# A nanobody against an antibiotic biosynthesis monooxygenase

The target is an antibiotic biosynthesis monooxygenase from Pseudomonadota.

Target sequence: MVKVIAVLTAQEGHEEKLFEALKSVIEPTRAEPGCFHYDLYRDPKTPTRFVFDEAWESAEHLAAHARSAHLTAMREATKDILASREVFVLDRAS

Starting nanobody, numbered sequentially like the target: QVQLVESGGGLVRPGGSLRLSCAASGSISDFLLIGWYRQAPGKQRELVARIFIGDSTDYADSVKGRFTISRDNAKNAVYLQMNSLKPEDTAVYYCNALNINRASGDYWGQGTQVTVSS

Folding the sequences together gives this model.
Amino acid sequence: MVKVIAVLTAQEGHEEKLFEALKSVIEPTRAEPGCFHYDLYRDPKTPTRFVFDEAWESAEHLAAHARSAHLTAMREATKDILASREVFVLDRAS
Amino acid sequence: QVQLVESGGGLVRPGGSLRLSCAASGSISDFLLIGWYRQAPGKQRELVARIFIGDSTDYADSVKGRFTISRDNAKNAVYLQMNSLKPEDTAVYYCNALNINRASGDYWGQGTQVTVSS
Repeated sequence: MVKVIAVLTAQEGHEEKLFEALKSVIEPTRAEPGCFHYDLYRDPKTPTRFVFDEAWESAEHLAAHARSAHLTAMREATKDILASREVFVLDRAS
Repeated sequence: QVQLVESGGGLVRPGGSLRLSCAASGSISDFLLIGWYRQAPGKQRELVARIFIGDSTDYADSVKGRFTISRDNAKNAVYLQMNSLKPEDTAVYYCNALNINRASGDYWGQGTQVTVSS
């Protein structure tokens, strides 16, 4: 199992546009082989911050997701409204 | 920002061996995958071998048992040991890497020629 936490920060004033784009990949991603879960969170204290909580069966499944048509399209659509993007591929420590 | 440079290609007789190296100009420890594709003249580029961040590997059926991929994070390099080479292995071999931390995190090298002929 591969754990992923992705933190995406919208440029100020673009929070809702980013939110709609991030929502658009949820259903296609959950349908991918090896997607255990794919959940989007917003930070109520920092409205520009969004977090995906993900789990994948393997690194191979995660790589296929990273190259998928829906994720590629979302990254292209959001490139000019993101302030930052940090993706953590994690091992369980407890 | 990371550059990939392939080396180790050349001319070899059938049954011979070659070791390809892919040197990265930066750290490869964060790459989700790094590996090798090849393209023969007039053919589509195809996967040969790749190694993932957790050290699992994936090989094309045509090279299983003959080729071995490995990596050295301290040297920022990935290697392809190619044994029992056949004329069908003749192609340009390209190093490819994916870093999902970057919006444009898919990197390709310039390629190294491998020719297997008597």

All structures and binding effects described here come from computed models of the complex, not from measurements.

## The CDR loops and the target's helical face

The first design, G54D + S104N, is predicted to strengthen binding and becomes the parent. In CDR2, the new D54 only grazes target A59, while position 104 in CDR3 has no lasting contact before or after. The contacts do not explain the gain, and neither mutation can be credited alone.

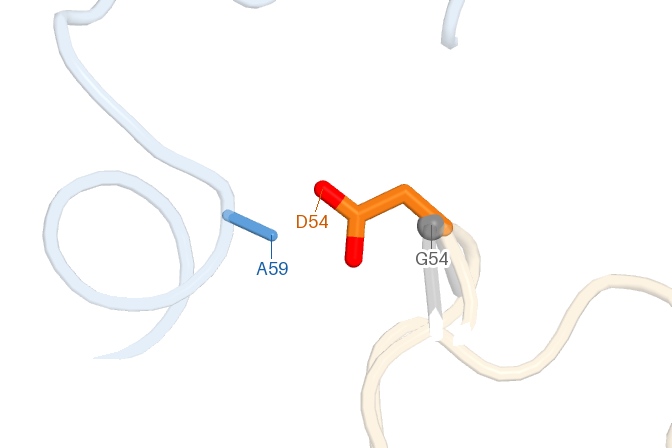
G54D beside target A59, with the old side chain gray, the new one orange and target residues blue, as in all close-ups. Here and below, any dashes link polar atoms that lie close in one sampled model; some don't hold up in repeat predictions, and the text doesn't count them.

F52L + L98E + D106P is predicted to weaken binding severely. In the parent, F52 lies against target A59 and E60, L98 rests on target R67, and D106 forms a salt bridge with that arginine. The variant has no reliable placement, plausibly because it disturbs three supports at once.

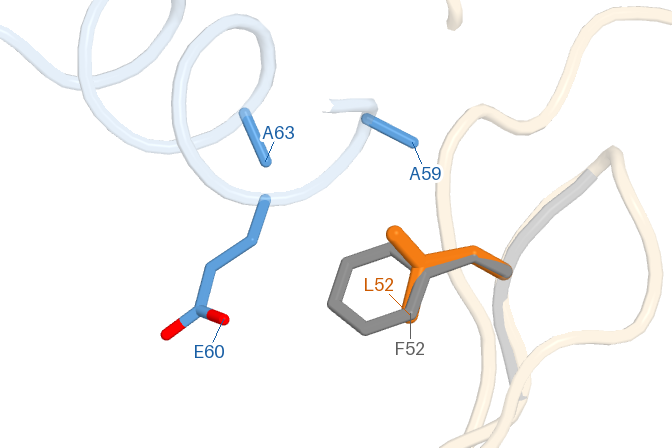
F52L near target A59, E60 and A63, with the variant laid onto the parent's pose.

With L32F + R102A, the models predict weaker binding. In CDR1, L32 sits on target L62 and A63, and phenylalanine also reaches A59. Position 102 keeps its backbone hydrogen bond to target R85, and binder N101 adds another. These extra contacts offer no obvious reason for the loss.

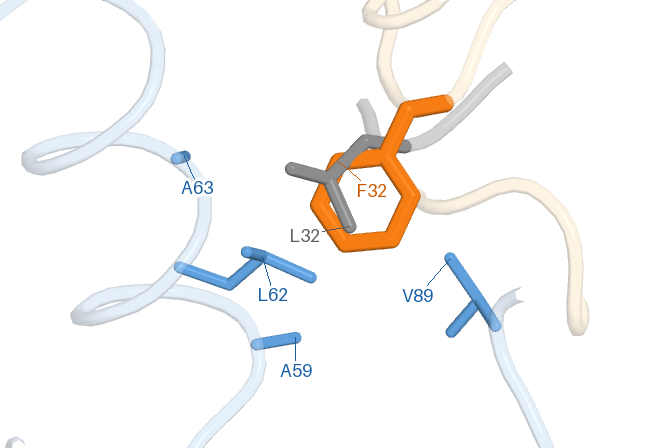
L32F among target A59, L62, A63 and V89.

R102A alone leaves predicted binding essentially unchanged, and the parent stays. The backbone hydrogen bond to target R85 fades to a glancing contact, apparently at little cost. The arginine side chain seems dispensable, which points to L32F as the likelier liability in the previous design.

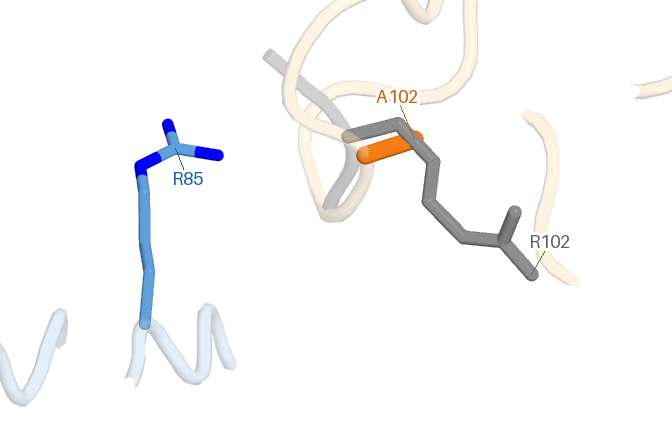
R102A next to target R85.

## CDR1 and CDR3, from target R67 to the strands

L33D + I100L + R102A is predicted to strengthen binding, and all three mutations are carried forward. Where L33 only brushed target A63 and R67, D33 makes a salt bridge with R67. L100 covers target L62 and V87 as isoleucine did, A102 retains the backbone bond to R85, and binder L98 picks up target A66. Giving the arginine a second acidic partner is the most appealing explanation, though I100L may contribute.

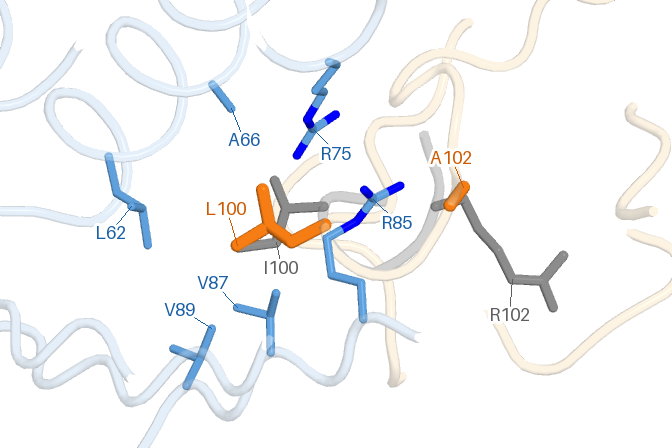
I100L and R102A with target L62, A66, R75, R85, V87 and V89.

L32F + L98I is predicted to weaken binding. F32 adds target V89 to leucine's contacts with A59, L62 and A63, but I98 gives up target A63 and A66, keeping only R67. Binder R50 also loses a salt bridge to target E60, and L100 and N101 lose their packing on target L62 and V87. The larger ring or the β-branched isoleucine may prevent the loops from seating together.

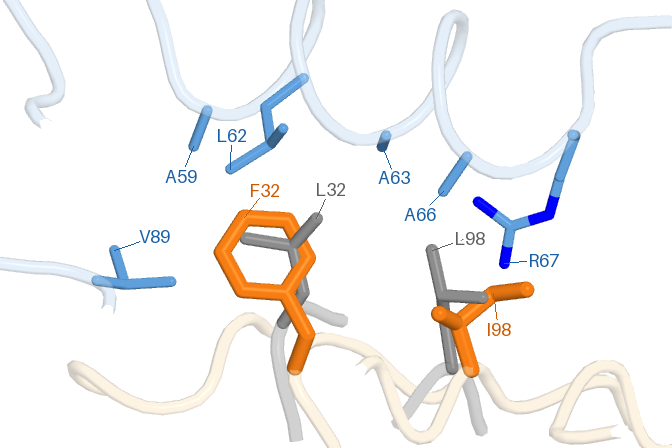
L32F and L98I against target A59, L62, A63, A66, R67 and V89.

A sharp drop in predicted binding follows D33P + D54F + N96I, and the nanobody finds no dependable pose. D54 was only skimming target A59, but D33 supplied a salt bridge and N96 a hydrogen bond to target R67. Neither proline nor isoleucine can replace these, so the arginine's loss of two polar partners is a likely cause.

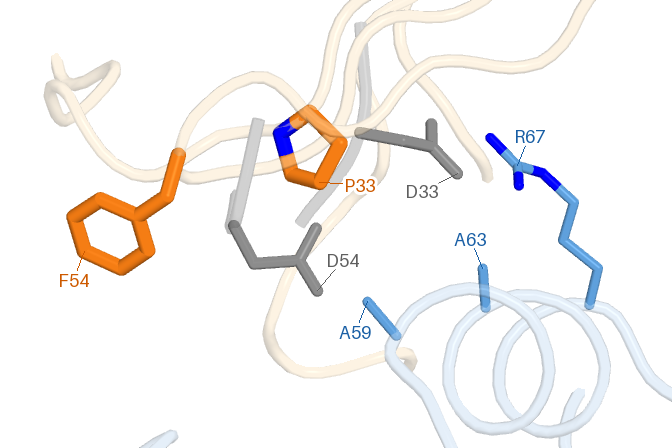
D54F and D33P near target A59, A63 and R67, with the variant laid onto the parent's pose.

L32E + L98Y + N101F is also predicted to weaken binding greatly. It puts a charge where L32 meets nonpolar target A59, L62 and A63, and a bulky ring where L98 meets A63, A66 and R67. It also removes the asparagine that packs on target V87 and hydrogen-bonds to its backbone. With no convincing pose, these possible costs cannot be separated.

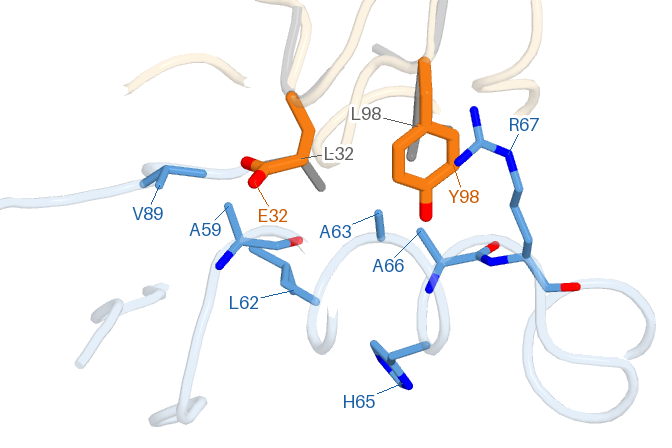
L98Y and L32E near target A59, L62, A63, H65, A66, R67 and V89, with the variant laid onto the parent's pose.

## The surface around target A59 and A63

L32Y + F52W is predicted to weaken binding, and the nanobody docks differently. Position 32 leaves target A59, L62 and A63 for A66, while position 52 leaves A59 and E60 for R75. Both parent residues touch target A59, and there may be too little room there to enlarge them together.

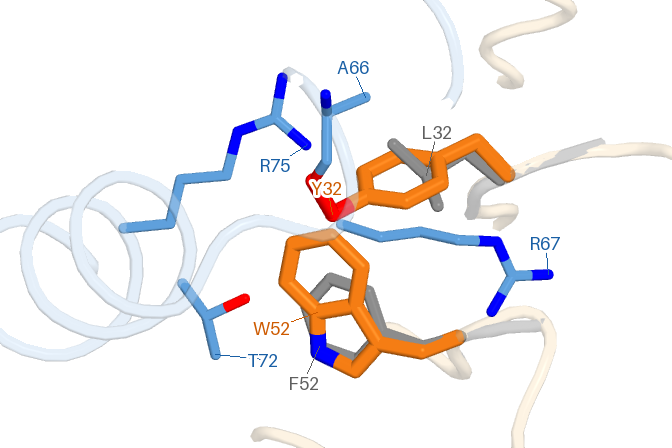
L32Y and F52W with target A66, R67, T72 and R75, with the parent laid onto the new pose.

For L32W + N101L + A103V, predicted binding is again weaker and the pose changes. W32 lands on target A66 and R67, away from leucine's patch. L101 cannot make asparagine's side-chain hydrogen bond to the target V87 backbone and merely grazes A59. The faint contacts of position 103 move from target R75 and R85 to V89 and D91. Extra hydrophobic bulk seems a poor substitute for the original fit.

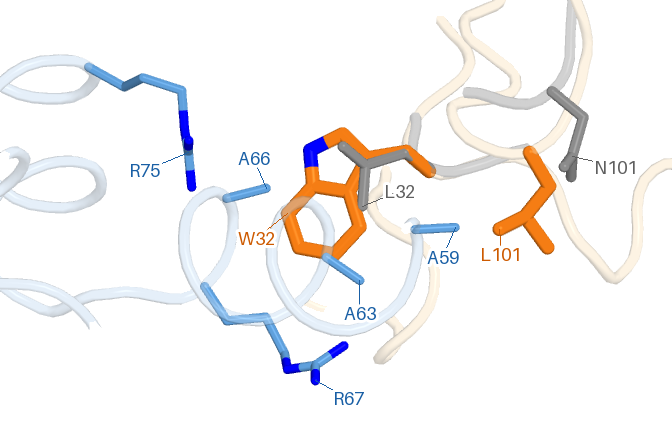
L32W and N101L with target A59, A63, A66, R67 and R75, with the parent laid onto the new pose.

D33E + F52Y is predicted to weaken binding drastically, leaving no trustworthy pose. Both changes look conservative: glutamate lengthens the acid paired with target R67 by one methylene, and tyrosine adds a hydroxyl to the ring on target A59 and E60. At least one site may have tight geometric requirements, but this pair does not show which.

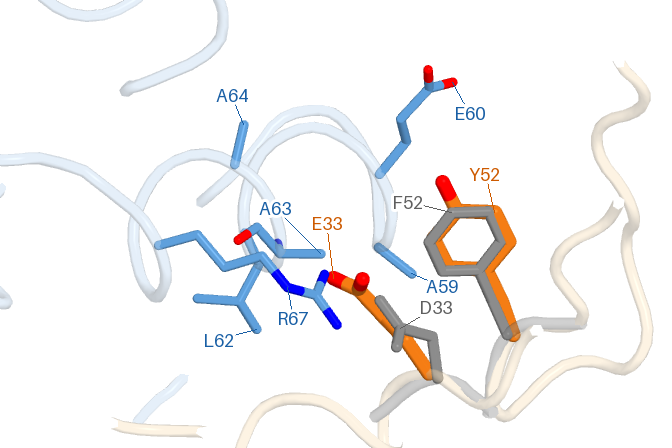
F52Y and D33E near target A59, E60, L62, A63, A64 and R67, with the variant laid onto the parent's pose.

## The binder's loops, from center to rim

D30S makes no appreciable difference to predicted binding and is not retained. Neither side chain holds a contact with the target, consistent with this CDR1 position lying outside the interface.

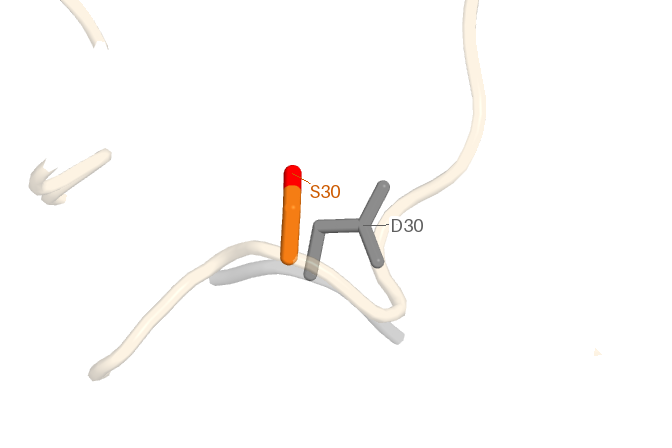
D30S, with no target residue close enough to draw.

D33R on its own is predicted to weaken binding severely. It replaces the acid paired with target R67 by a long, positively charged side chain, and no reliable pose remains. Repulsion and crowding are both plausible, particularly since binder R50 is already close to that arginine.

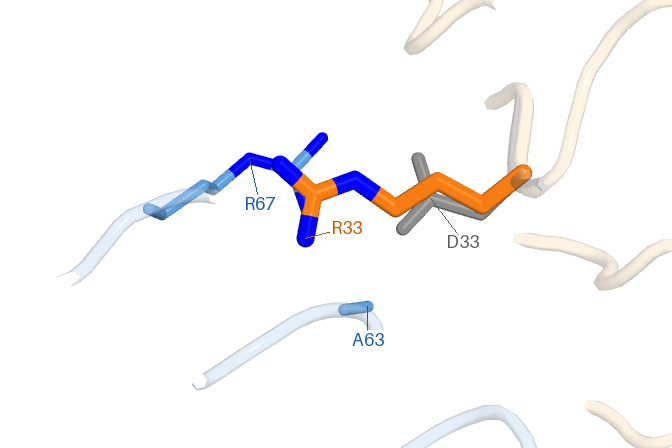
D33R near target A63 and R67, with the variant laid onto the parent's pose.

N99D is predicted to strengthen binding and gives the new parent. Position 99 has no persistent target contact with either residue, so direct contacts cannot explain it. The added charge might shape CDR3 or suit the target's nearby arginines at a distance, but that is conjecture.

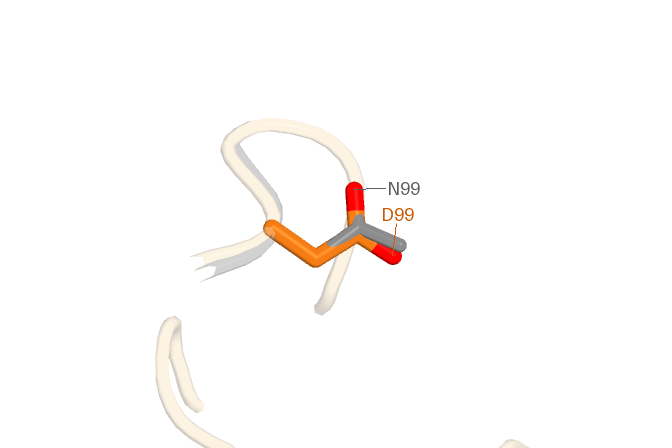
N99D, with no target residue near enough to be shown.

The combination D33L + D54Y + A103P is predicted to weaken binding. Y54 goes well beyond aspartate's light touch on target A59, packing on V89 and D91 and hydrogen-bonding to the backbone of V89 and L90. P103, like alanine, only skims target R75 and R85. L33, however, trades the salt bridge for slight contact with target A63 and R67, a loss that probably outweighs whatever the tyrosine offers.

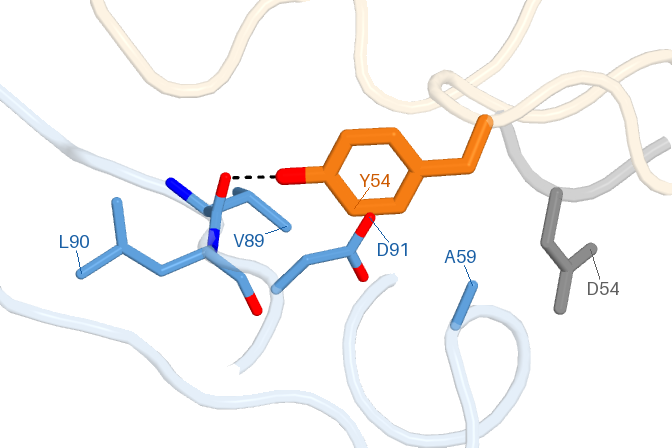
D54Y with target A59, V89, L90 and D91.

L98Q + A102E + A103Y lowers predicted binding strength. Positions 102 and 103, formerly just brushing target R75 and R85, now engage widely. Y103 packs on target L8, M74, R85 and V87, and E102 on A66 and L71, with backbone hydrogen bonds to R85 and R75, respectively. But E102 approaches the like-charged target E54, and Q98 lets go of target A63. Despite some gains elsewhere, binder L32, R50 and L100 lose target A59, E60 and L62, respectively. The CDR3 tip seems to gain its contacts at the expense of the helical face.

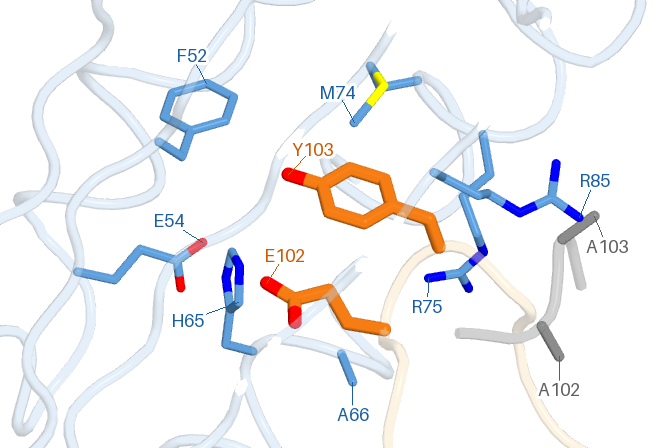
A103Y and A102E with target F52, E54, H65, A66, M74, R75 and R85, with the parent laid onto the new pose.

## Where CDR3 crosses target A66 and R67

L32M + L98F leaves predicted binding about level, so the parent is kept. Flexible M32 reproduces leucine's contacts with target A59, L62 and A63, while F98 holds A66 and R67 and exchanges A63 for R75. Binder F52 and I53 gain target A63 and V89. These gains seem to balance the loss of the R50 and D106 salt bridges and of L100's packing on target L62.

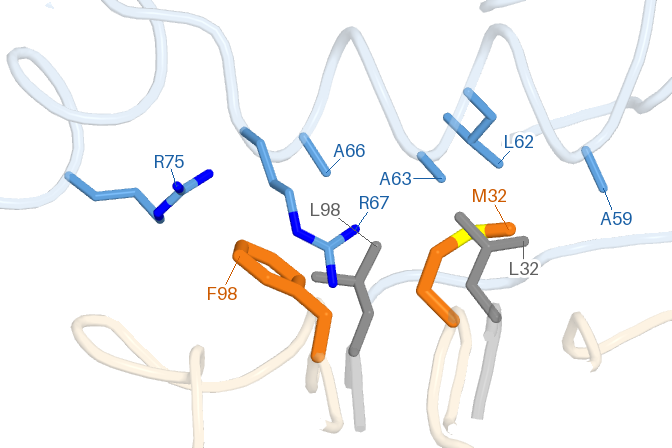
L32M and L98F against target A59, L62, A63, A66, R67 and R75.

D33Y + R50Q + F52Y is predicted to weaken binding markedly. Y52 still lies on target A59 and E60, but Y33 rests on A63 instead of pairing with R67. Q50 removes a like charge near target R67, along with the salt bridge to E60. Binder N96 and L98 also lose hold of R67, suggesting that the network around this arginine has come apart.

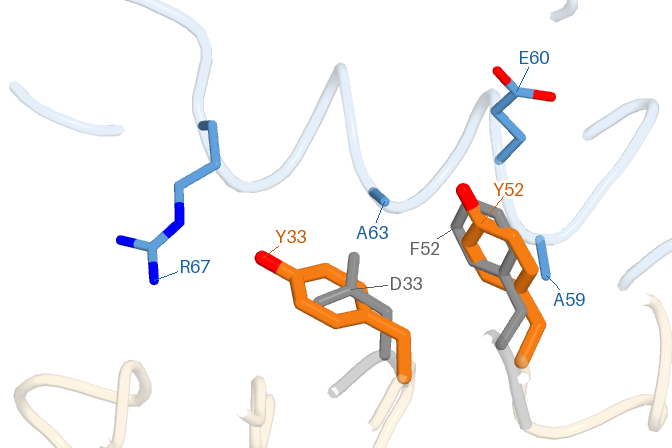
F52Y and D33Y with target A59, E60, A63 and R67.

The single mutation L98E is predicted to weaken binding. Glutamate still packs on target A66 and R67, and adds both a salt bridge to R67 and a hydrogen bond to its backbone. Yet it loses target A63, and although binder F52 picks that residue up, L32 loses A59 and R50 loses E60. With D33 and D106 already serving the arginine, a third acid may be worth less than leucine's nonpolar fit.

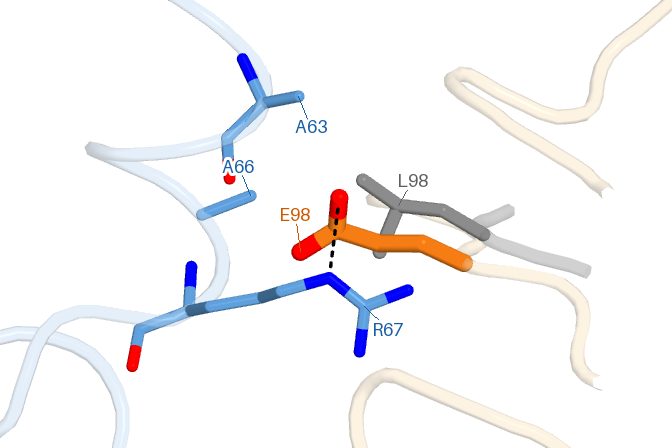
L98E beside target A63, A66 and R67.

## What the target wants from a binder

The best design carries L33D + G54D + N99D + I100L + R102A + S104N. It is predicted to bind much more strongly than the starting nanobody, with moderate confidence in the modelled interface.

Final sequence: QVQLVESGGGLVRPGGSLRLSCAASGSISDFLDIGWYRQAPGKQRELVARIFIDDSTDYADSVKGRFTISRDNAKNAVYLQMNSLKPEDTAVYYCNALDLNAANGDYWGQGTQVTVSS

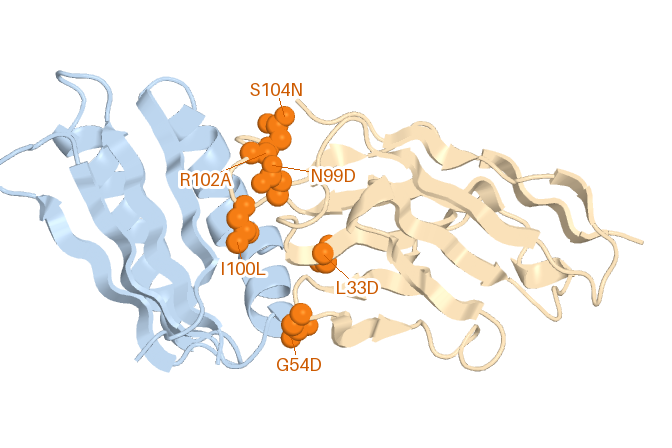
The final complex, with the target pale blue, the binder pale orange and side chains that differ from the start shown as orange spheres.

The predictions favor a polar network around target R67, with salt bridges from binder D33 and D106 and a hydrogen bond from N96. Aspartate is the preferred choice at 33: every design replacing it fares worse, although only arginine is tested alone.

Around that network, the models favor moderately sized nonpolar side chains: L32 on target A59, L62 and A63, L98 on A63, A66 and R67, and L100 across L62 and V87. Methionine at 32 and phenylalanine at 98 are tolerated together. Binder F52 covers target A59 and E60, R50 pairs with E60, and N101 hydrogen-bonds to the V87 backbone, though none is tested in isolation. Aspartate is also favored at 99, for reasons the contacts do not reveal.

The predictions argue against a positive charge at 33, an acid at 98 and, from combined mutations, aromatic rings at 32. New contacts at the rim do not appear to pay when they come with losses on the helical face or around target R67.